Client: The target is a bacterial DNA polymerase beta domain protein region: MGIRELLDQQRSEILRIAAQHGAYNVRVFGSVARGEAQPDSDIDLLVELESSRSLLDRVALMQDLEDLLGIKVEVATEKGLQASIRDRILSEALPL

The starting antibody Fv, numbered sequentially along each chain, is: VH: EVQLVESGGGLVQPGGSLRLSCVASGFTISKYEMNWVRQAPGKGLEWLSYILSRGSFIYYADSVKGRFTISRDNAKNSMYLQMNSLRAEDTAVYYCVRIYFGFVERRVVYTDFSWGQGTLVTVSS VL: DIVMTQSPLSLPVTPGEPASISCRSSQSLHSGGRDLLDWYLQKPGQSPQLLIYLASNRASGVPDRFSGSGSGTDFTLKISRVEAEDVGVYYCMQLNDHLTFGQGTRLEIK

Co-folded model of the target and the binder:
């Protein structure tokens, strides 16, 4: 099963887990979003966090999604994007 | 035992370059966000950079942005800091730092930070 | 960035007497039912060592004379009876975003 197919299959559960950690506007970027994913590719997600949430919520969300999907997941926040890469990531990011 | 060992410090002239290494043992670096922190002689601690567990995002303090590059090689259980265009104010002990959070039922119940012993960088003519 | 302000910056203490160090953050560190503030001691010539995590929990091997309290934006580290081995610089550090540190409090024996 391809990574994009797995994300489509698990979409509702991913969004439910994200909401539990105060994460919304969940998007995929990187090789999966570009259609370049390999079997060993990681999943890169971009989220927004509620203002009361912290680094700990991002780490916990990442761990929960890795447990759900069985694939390494990195979670970045829009607030945390460095200016030099921000436009590229936002332009390639696709909603779940 | 968790250990972090920094190396690569030394004396360098202004405008020069150094590459710092941090080798981890007792744990697998690929599961952790890693940081560089420095301390100038007689001064407080200054955070410099962190790198996500897979390296997809890297963050720098303004004081080093554009001059320093953090990287990791998870296969070698190592992290690096490439320092270019060094200035006298970069003279400091440089630490690598691992962050660990212990969770129970999605709540943090424990935090732990592991620090290396540090490596001294002296930038002087 | 979250600014961490410590007071006092210098703390001369007579051995056997109590000491208290204050840390204030520019915004609340309360998140998920916890206060995301740690306390470190850097003894002379050593790397920093964790004393208190999440505002009030003693790290493993830290003596009972160290205690942390506070919430939100105001935090306190107390040493009930200062010993000679407690000399060093104490830092508070926030975990809410990337790391930021207080300026440090240098504890010295008078």
């Amino acid at each position: 099963m391809g990574i994009r197919e797995l994300l489509d299959q698990q979409r509702s559960e991913i969004l439910r887990i994200a909401a539990q950690h105060g994460a919304y506007n969940v998007r995929v970027f990187g090789s999966v979003a570009r259609g370049e994913a390999q079997p060993d590719s990681d999943i890169d997600l971009l989220v927004e966090l509620e203002s009361s949430r912290s680094l700990l919520d991002r780490v916990a969300l990442m761990q929960d999604l890795e447990d759900l999907l069985g694939i390494k997941v990195e979670v970045a926040t829009e607030k945390g994007l460095q200016a030099s890469i921000r436009d590229r990531i936002l332009s390639e990011a696709l909603p779940l | 035992e968790v250990q972090l060992v920094e190396s690569g410090g030394g004396l360098v002239q202004p405008g020069g370059s150094l590459r710092l290494s941090c080798v981890a043992s007792g744990f697998t670096i690929s599961k952790y966000e890693m940081n560089w922190v420095r301390q100038a002689p007689g001064k407080g601690l200054e955070w410099l950079s962190y790198i996500l567990s897979r390296g997809s995002f890297i963050y720098y303090a303004d004081s080093v942005k554009g001059r320093f590059t953090i990287s990791r090689d998870n296969a070698k259980n190592s992290m690096y800091l490439q320092m270019n265009s060094l200035r006298a104010e970069d003279t400091a002990v440089y630490y690598c730092v691992r962050i660990y959070f212990g969770f129970v039922e999605r709540r943090v119940v424990y935090t732990d930070f592991s620090w290396g012993q540090g490596t001294l960088v002296t930038v002087s003519s | 960035d979250i600014v961490m302000t410590q007071s006092p910056l210098s703390l001369p203490v007579t051995p056997g007497e109590p000491a208290s160090i204050s840390c204030r953050s520019s915004q609340s560190l309360h998140s998920g039912g916890r206060d995301l503030l740690d306390w470190y001691l850097q003894k002379p010539g050593q790397s920093p060592q964790l004393l208190i995590y999440l505002a009030s929990n003693r790290a493993s091997g830290v003596p009972d004379r160290f205690s942390g309290s506070g919430s939100g934006t105001d935090f306190t580290l107390k040493i009930s009876r200062v010993e000679a081995e407690d000399v060093g610089v104490y830092y508070c550090m926030q975990l809410n975003d990337h790391l930021t540190f207080g300026q440090g409090t240098r504890l010295e024996i008078k």

Consultant: Every structure here is predicted, and every binding outcome is computed from those structures rather than measured.

Client: Which binds more tightly, the start or a mutant with VH L52I, VH I58L and VL L36M?

Consultant: The start is predicted to, and remains the incumbent. Neither docks convincingly, so contacts cannot explain why these conservative hydrophobic swaps do worse.

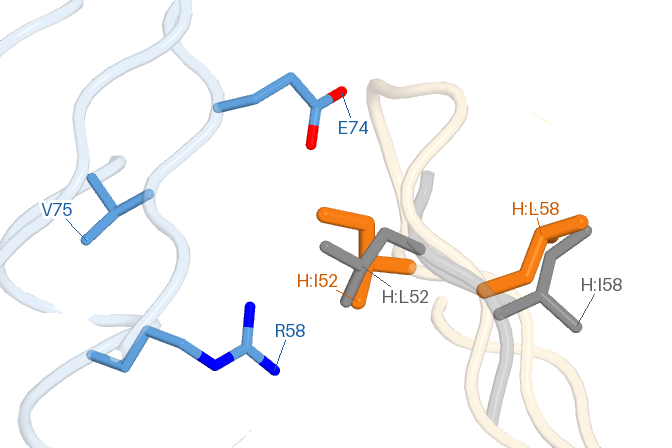
VH L52I and I58L near target R58, E74 and V75, with old side chains gray, new ones orange and target residues blue. Each close-up shows one of several predicted models, with close polar atoms joined by dashes; the text goes by what most predictions agree on, which may be fewer bonds.

Client: What is the impact of VH F101G, VH R106Y and VL D97Y?

Consultant: Predicted binding strength decreases. The CDR3 loops lose a phenyl ring and trade two charges for tyrosines, but without a reliable pose the cause is unclear.

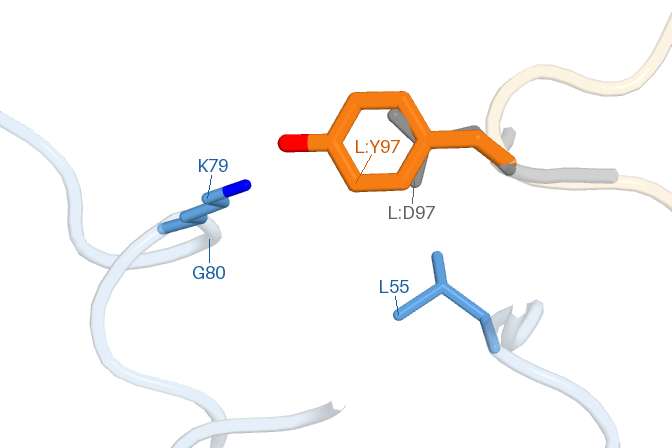
VL D97Y near target L55, K79 and G80.

Client: Does VH F103R reduce affinity?

Consultant: No, it raises predicted affinity, and this mutant becomes the incumbent. A defined pose emerges, with the CDR-H3 arginine resting against target Q63, hydrogen-bonding to it and forming salt bridges with D64 and D67. A positive charge appears to suit this acidic helix.

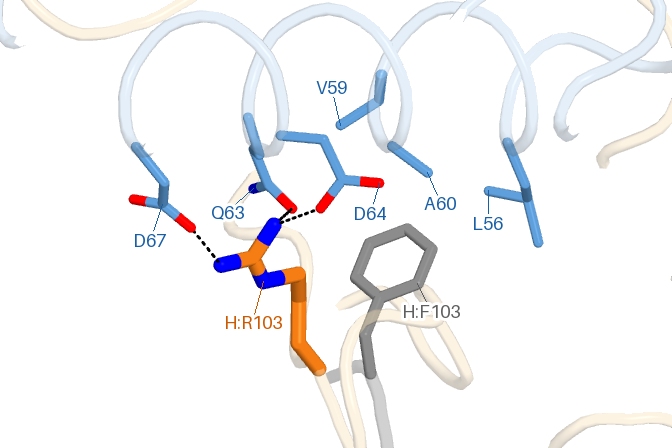
VH F103R near target L56, V59, A60, Q63, D64 and D67.

Client: Does binding rise after VH I58S?

Consultant: No, predicted binding stays flat, so isoleucine stays. In CDR-H2, it lies against target Q82 and hydrogen-bonds to it through its backbone. Serine instead pairs backbones with target G80, apparently an even trade.

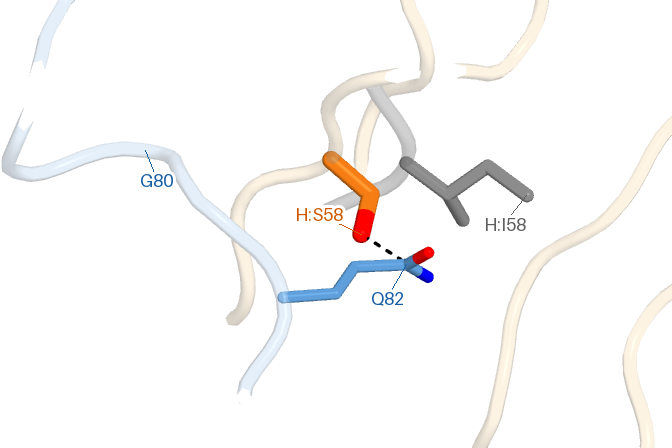
VH I58S near target G80 and Q82.

Client: How does VL N96F affect the bound state?

Consultant: Its modelled stability is unaltered, and the incumbent stands. Either CDR-L3 residue makes a backbone hydrogen bond with target L55. The ring adds contact with target S54, without evident benefit.

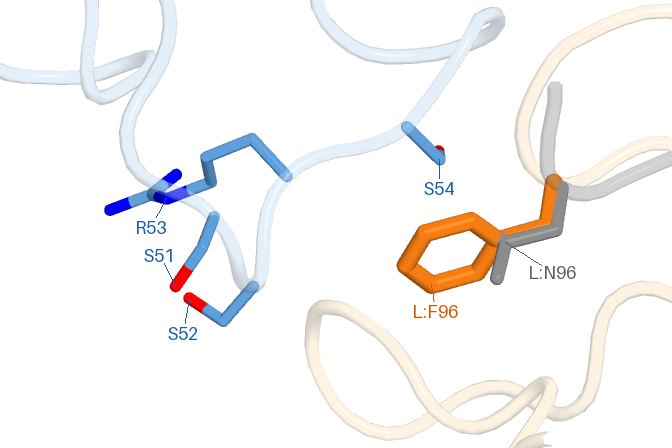
VL N96F near target S51, S52, R53 and S54.

Client: Which binds more tightly, the incumbent or VH E33Y with VL R34T?

Consultant: The incumbent is expected to. VH E33 forms a salt bridge with target R58, while VL R34 only grazes target L56. The mutant has no dependable pose. Losing the bridge is the likelier cause, though neither mutation is isolated.

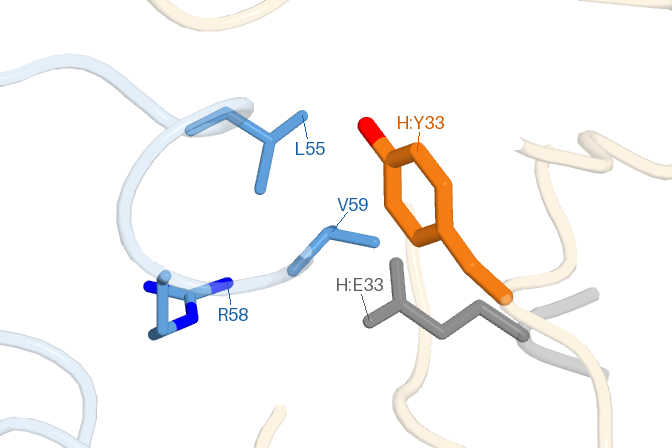
VH E33Y near target L55, R58 and V59.

Client: What do VH R103F and VL L99I do to binding strength?

Consultant: It drops sharply in the prediction. The arginine's links to target Q63, D64 and D67 go, and the pose becomes uncertain again. VL L99 has no consistent target contact, so the reversion is probably responsible.

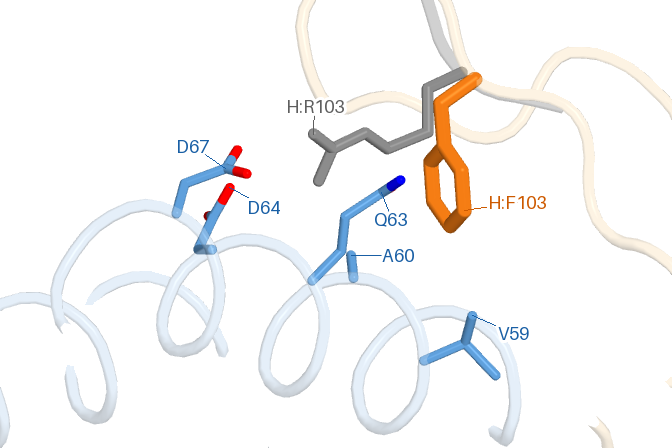
VH R103F near target V59, A60, Q63, D64 and D67.

Client: Does VL D35N reduce affinity?

Consultant: No, it leaves predicted affinity as is, and is not kept. Neither residue at this CDR-L1 position steadily reaches the target, which may be why the charge matters little.

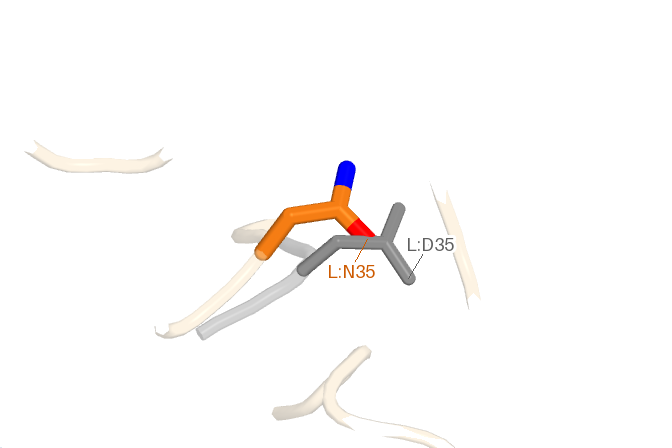
VL D35N, with no target residue close enough to draw.

Client: Does binding rise after VH K31D with VL N96F?

Consultant: Yes, predicted binding rises, and both join the incumbent. In CDR-H1, a lysine brushing the like-charged target K72 becomes an aspartate that forms a salt bridge with it. VL F96 again meets target S54 and keeps the backbone bond to L55. Since N96F alone is neutral, the charge reversal probably supplies the gain.

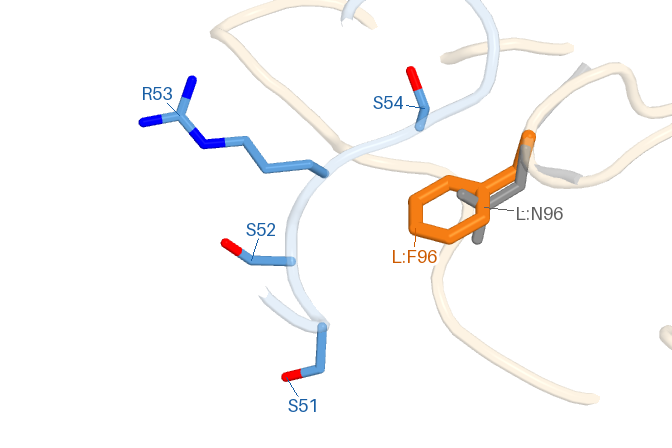
VL N96F beside target S51, S52, R53 and S54.

Client: How would you characterise the impact of VH S53T, VH S56K and VL H98F?

Consultant: The modelled bound state is stabilised, and all three carry forward. VH T53 keeps the backbone hydrogen bond to target E74 and adds another through its side chain. VH K56 trades serine's bond to E74 for a salt bridge with target D44, plausibly suiting these acidic strands. VL F98 just reaches target K79, where histidine has no lasting contact.

Nearby, VH R54 and Y59 gain hydrogen bonds to the target backbone, Y59 replaces VH F57 against target L81, and VH V108 loses its packing. No single mutation can take the credit.

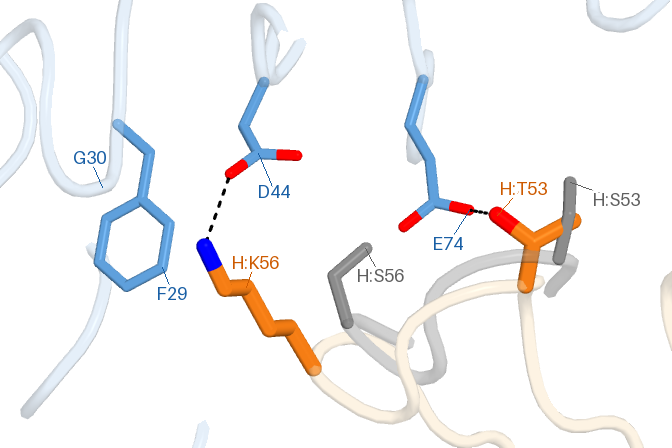
VH S56K and S53T near target F29, G30, D44 and E74.

Client: Compare VH E33H plus VH Y59D with the incumbent: which binds more tightly?

Consultant: The incumbent, by a wide predicted margin. VH H33 touches target M62 but gives up the salt bridge to R58. VH D59 takes over that bridge, sacrificing tyrosine's hydrogen bond to target T77 and its packing against G80 and L81. Relocating the charge seemingly cannot cover those losses.

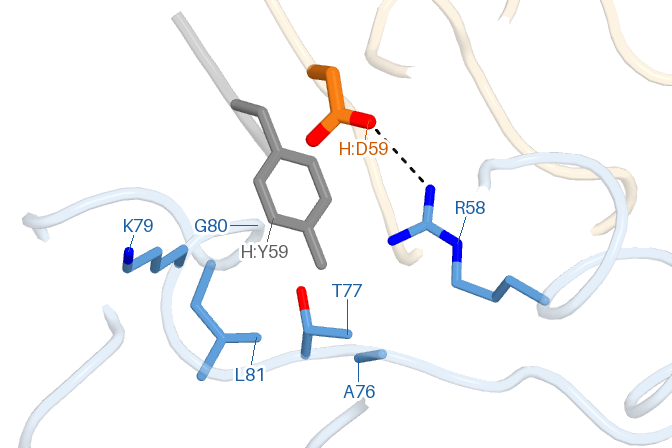
VH Y59D near target R58, A76, T77, K79, G80 and L81.

Client: What is the impact of VH E105N with VL L36V?

Consultant: Computed binding strength is unaffected, so neither is adopted. VH position 105 makes no regular contact either way, and the smaller VL valine still meets target L56, as leucine does.

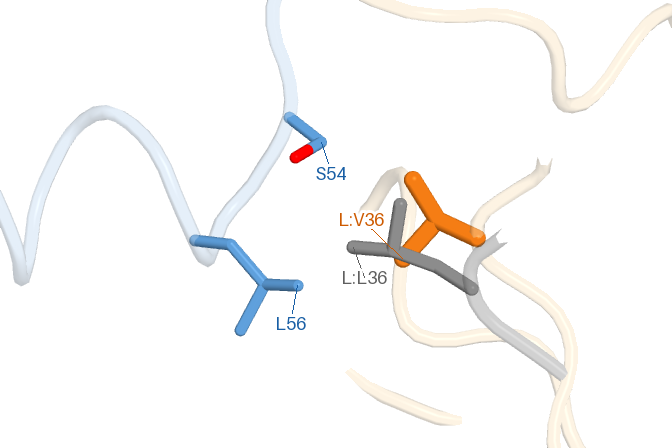
VL L36V near target S54 and L56.

Client: Does VL G32N lower affinity?

Consultant: No, predicted affinity is about the same, and glycine stays. Asparagine adds a hydrogen bond to target D57 from a previously idle position, but such a bond may merely replace one with water.

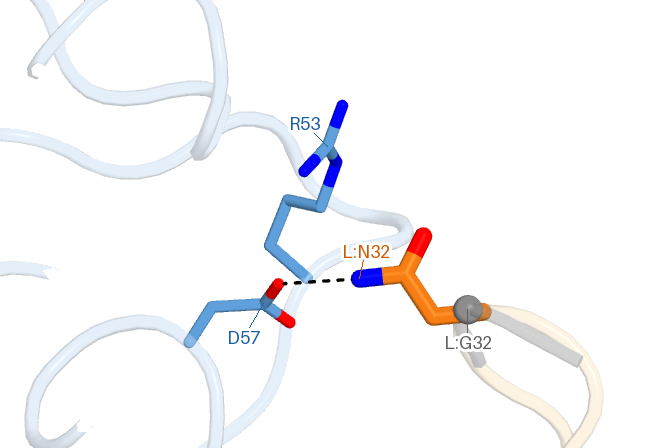
VL G32N near target R53 and D57.

Client: Does binding rise after VH R54Y and VH Y59K?

Consultant: No, it is predicted to fall steeply. VH Y54 still lies against target D42 and E74, but lacks arginine's salt bridges to D42 and D44 and its bond to the I43 backbone. VH K59 loses tyrosine's hold on target T77, G80 and L81. Either loss could matter.

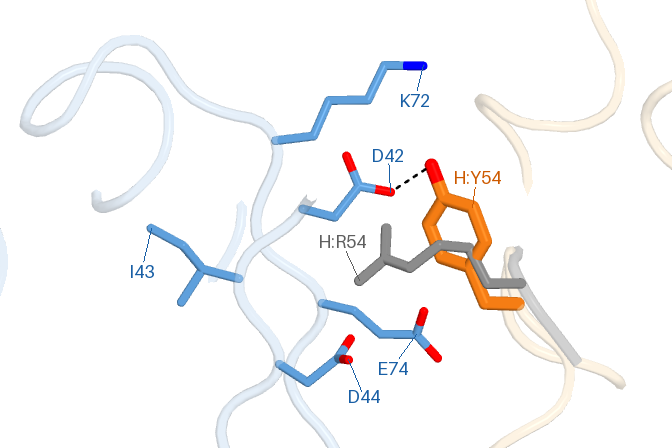
VH R54Y near target D42, I43, D44, K72 and E74.

Client: How do VH I99Y, VL L36V and VL F96Y affect the bound state?

Consultant: It is strongly destabilised in the model. VH position 99 loses a faint contact with target L55, while VL V36 retains target L56. VL Y96 gains a hydrogen bond to the target S51 backbone but stops touching R53. Elsewhere, VH R54 and Y59 lose their bonds to the target backbone. L36V is tolerated in the earlier pairing, so suspicion falls on the tyrosines, whose bulk may shift the fit.

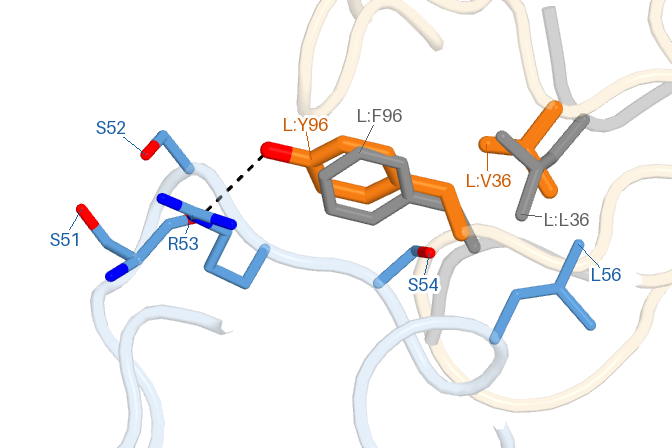
VL F96Y and L36V near target S51, S52, R53, S54 and L56.

Client: Which binds more tightly, VH R54Y with VH R103W, or the incumbent?

Consultant: The incumbent is predicted to. VH Y54 hydrogen-bonds to target E66 and E74, and VH W103 covers target V59 and A60 while keeping Q63. However, the arginines' salt bridges to target D42, D44 and D67 disappear. Even with VH K56 now bridging to D42, aromatic contact seems an inadequate substitute.

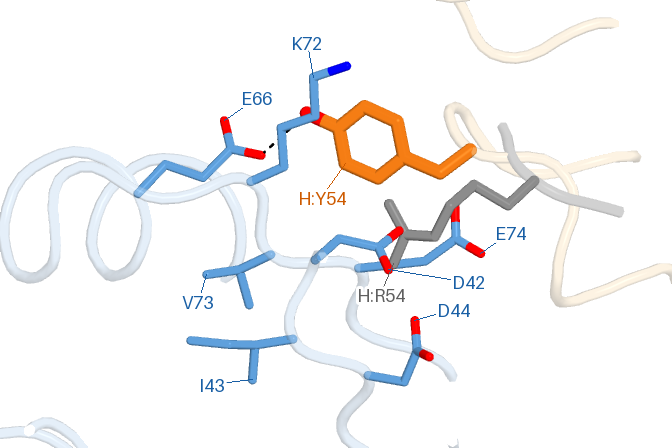
VH R54Y near target D42, I43, D44, E66, K72, V73 and E74.

Client: What does VH I58A do to binding strength?

Consultant: Predicted strength decreases. Isoleucine now only skims target L81, whereas alanine pairs backbones with G80 and touches Q82. VH Y59 and VL F96 lose some packing while VH F57 gains some, so the contacts do not clearly explain the decline.

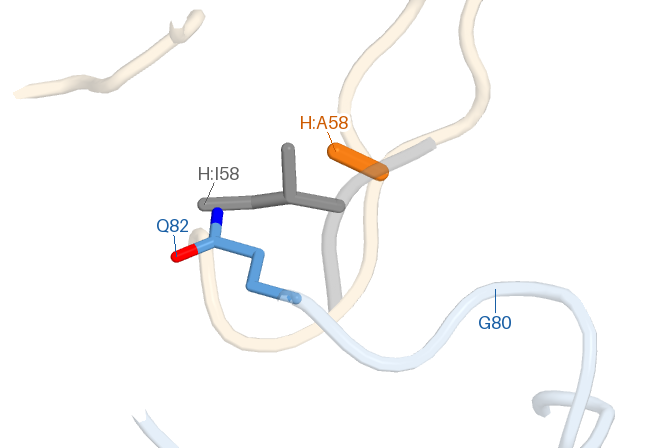
VH I58A near target G80 and Q82.

Client: Which design is best overall?

Consultant: The incumbent carrying VH K31D, S53T, S56K and F103R with VL N96F and H98F. It is predicted to bind far better than the start, through a confidently modelled interface.

Its sequence is: VH: EVQLVESGGGLVQPGGSLRLSCVASGFTISDYEMNWVRQAPGKGLEWLSYILTRGKFIYYADSVKGRFTISRDNAKNSMYLQMNSLRAEDTAVYYCVRIYFGRVERRVVYTDFSWGQGTLVTVSS VL: DIVMTQSPLSLPVTPGEPASISCRSSQSLHSGGRDLLDWYLQKPGQSPQLLIYLASNRASGVPDRFSGSGSGTDFTLKISRVEAEDVGVYYCMQLFDFLTFGQGTRLEIK

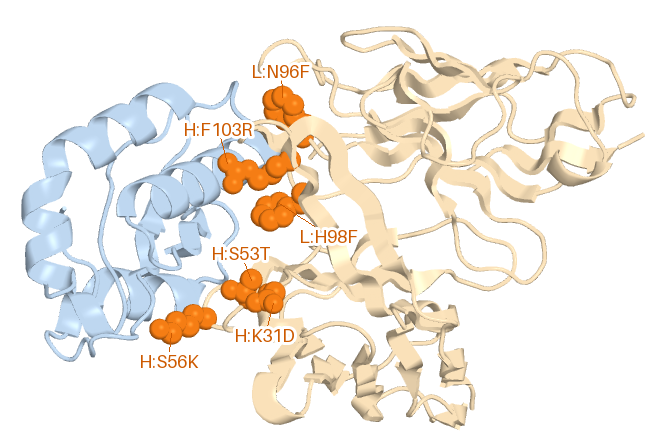
The final complex, with the target pale blue, the binder pale orange and side chains that differ from the start as orange spheres.

Client: What does this target want from a binder?

Consultant: The predictions favor complementary charges around aromatic packing. The clearest case is arginine at VH 103, facing target Q63 and D67. They also favor positive side chains at VH 54 and 56 for the target's D42 and D44 patch, and acids at VH 31 and 33 for target K72 and R58, though that evidence comes from combined mutations.

For packing, the preferred model places VH F57 against target F29, A76 and I89, VH Y59 against G80 and L81, and VH F101 against L55, L56 and V59. VL F96 lies along target S52 to S54, and VH T53 hydrogen-bonds to target E74.

The predictions disfavor mutants that swap salt-bridging residues for aromatics, put a charge at VH 59, shrink VH 58 to alanine, or combine tyrosines at VH 99 and VL 96. An extra contact alone, as at VL 32, need not improve predicted binding.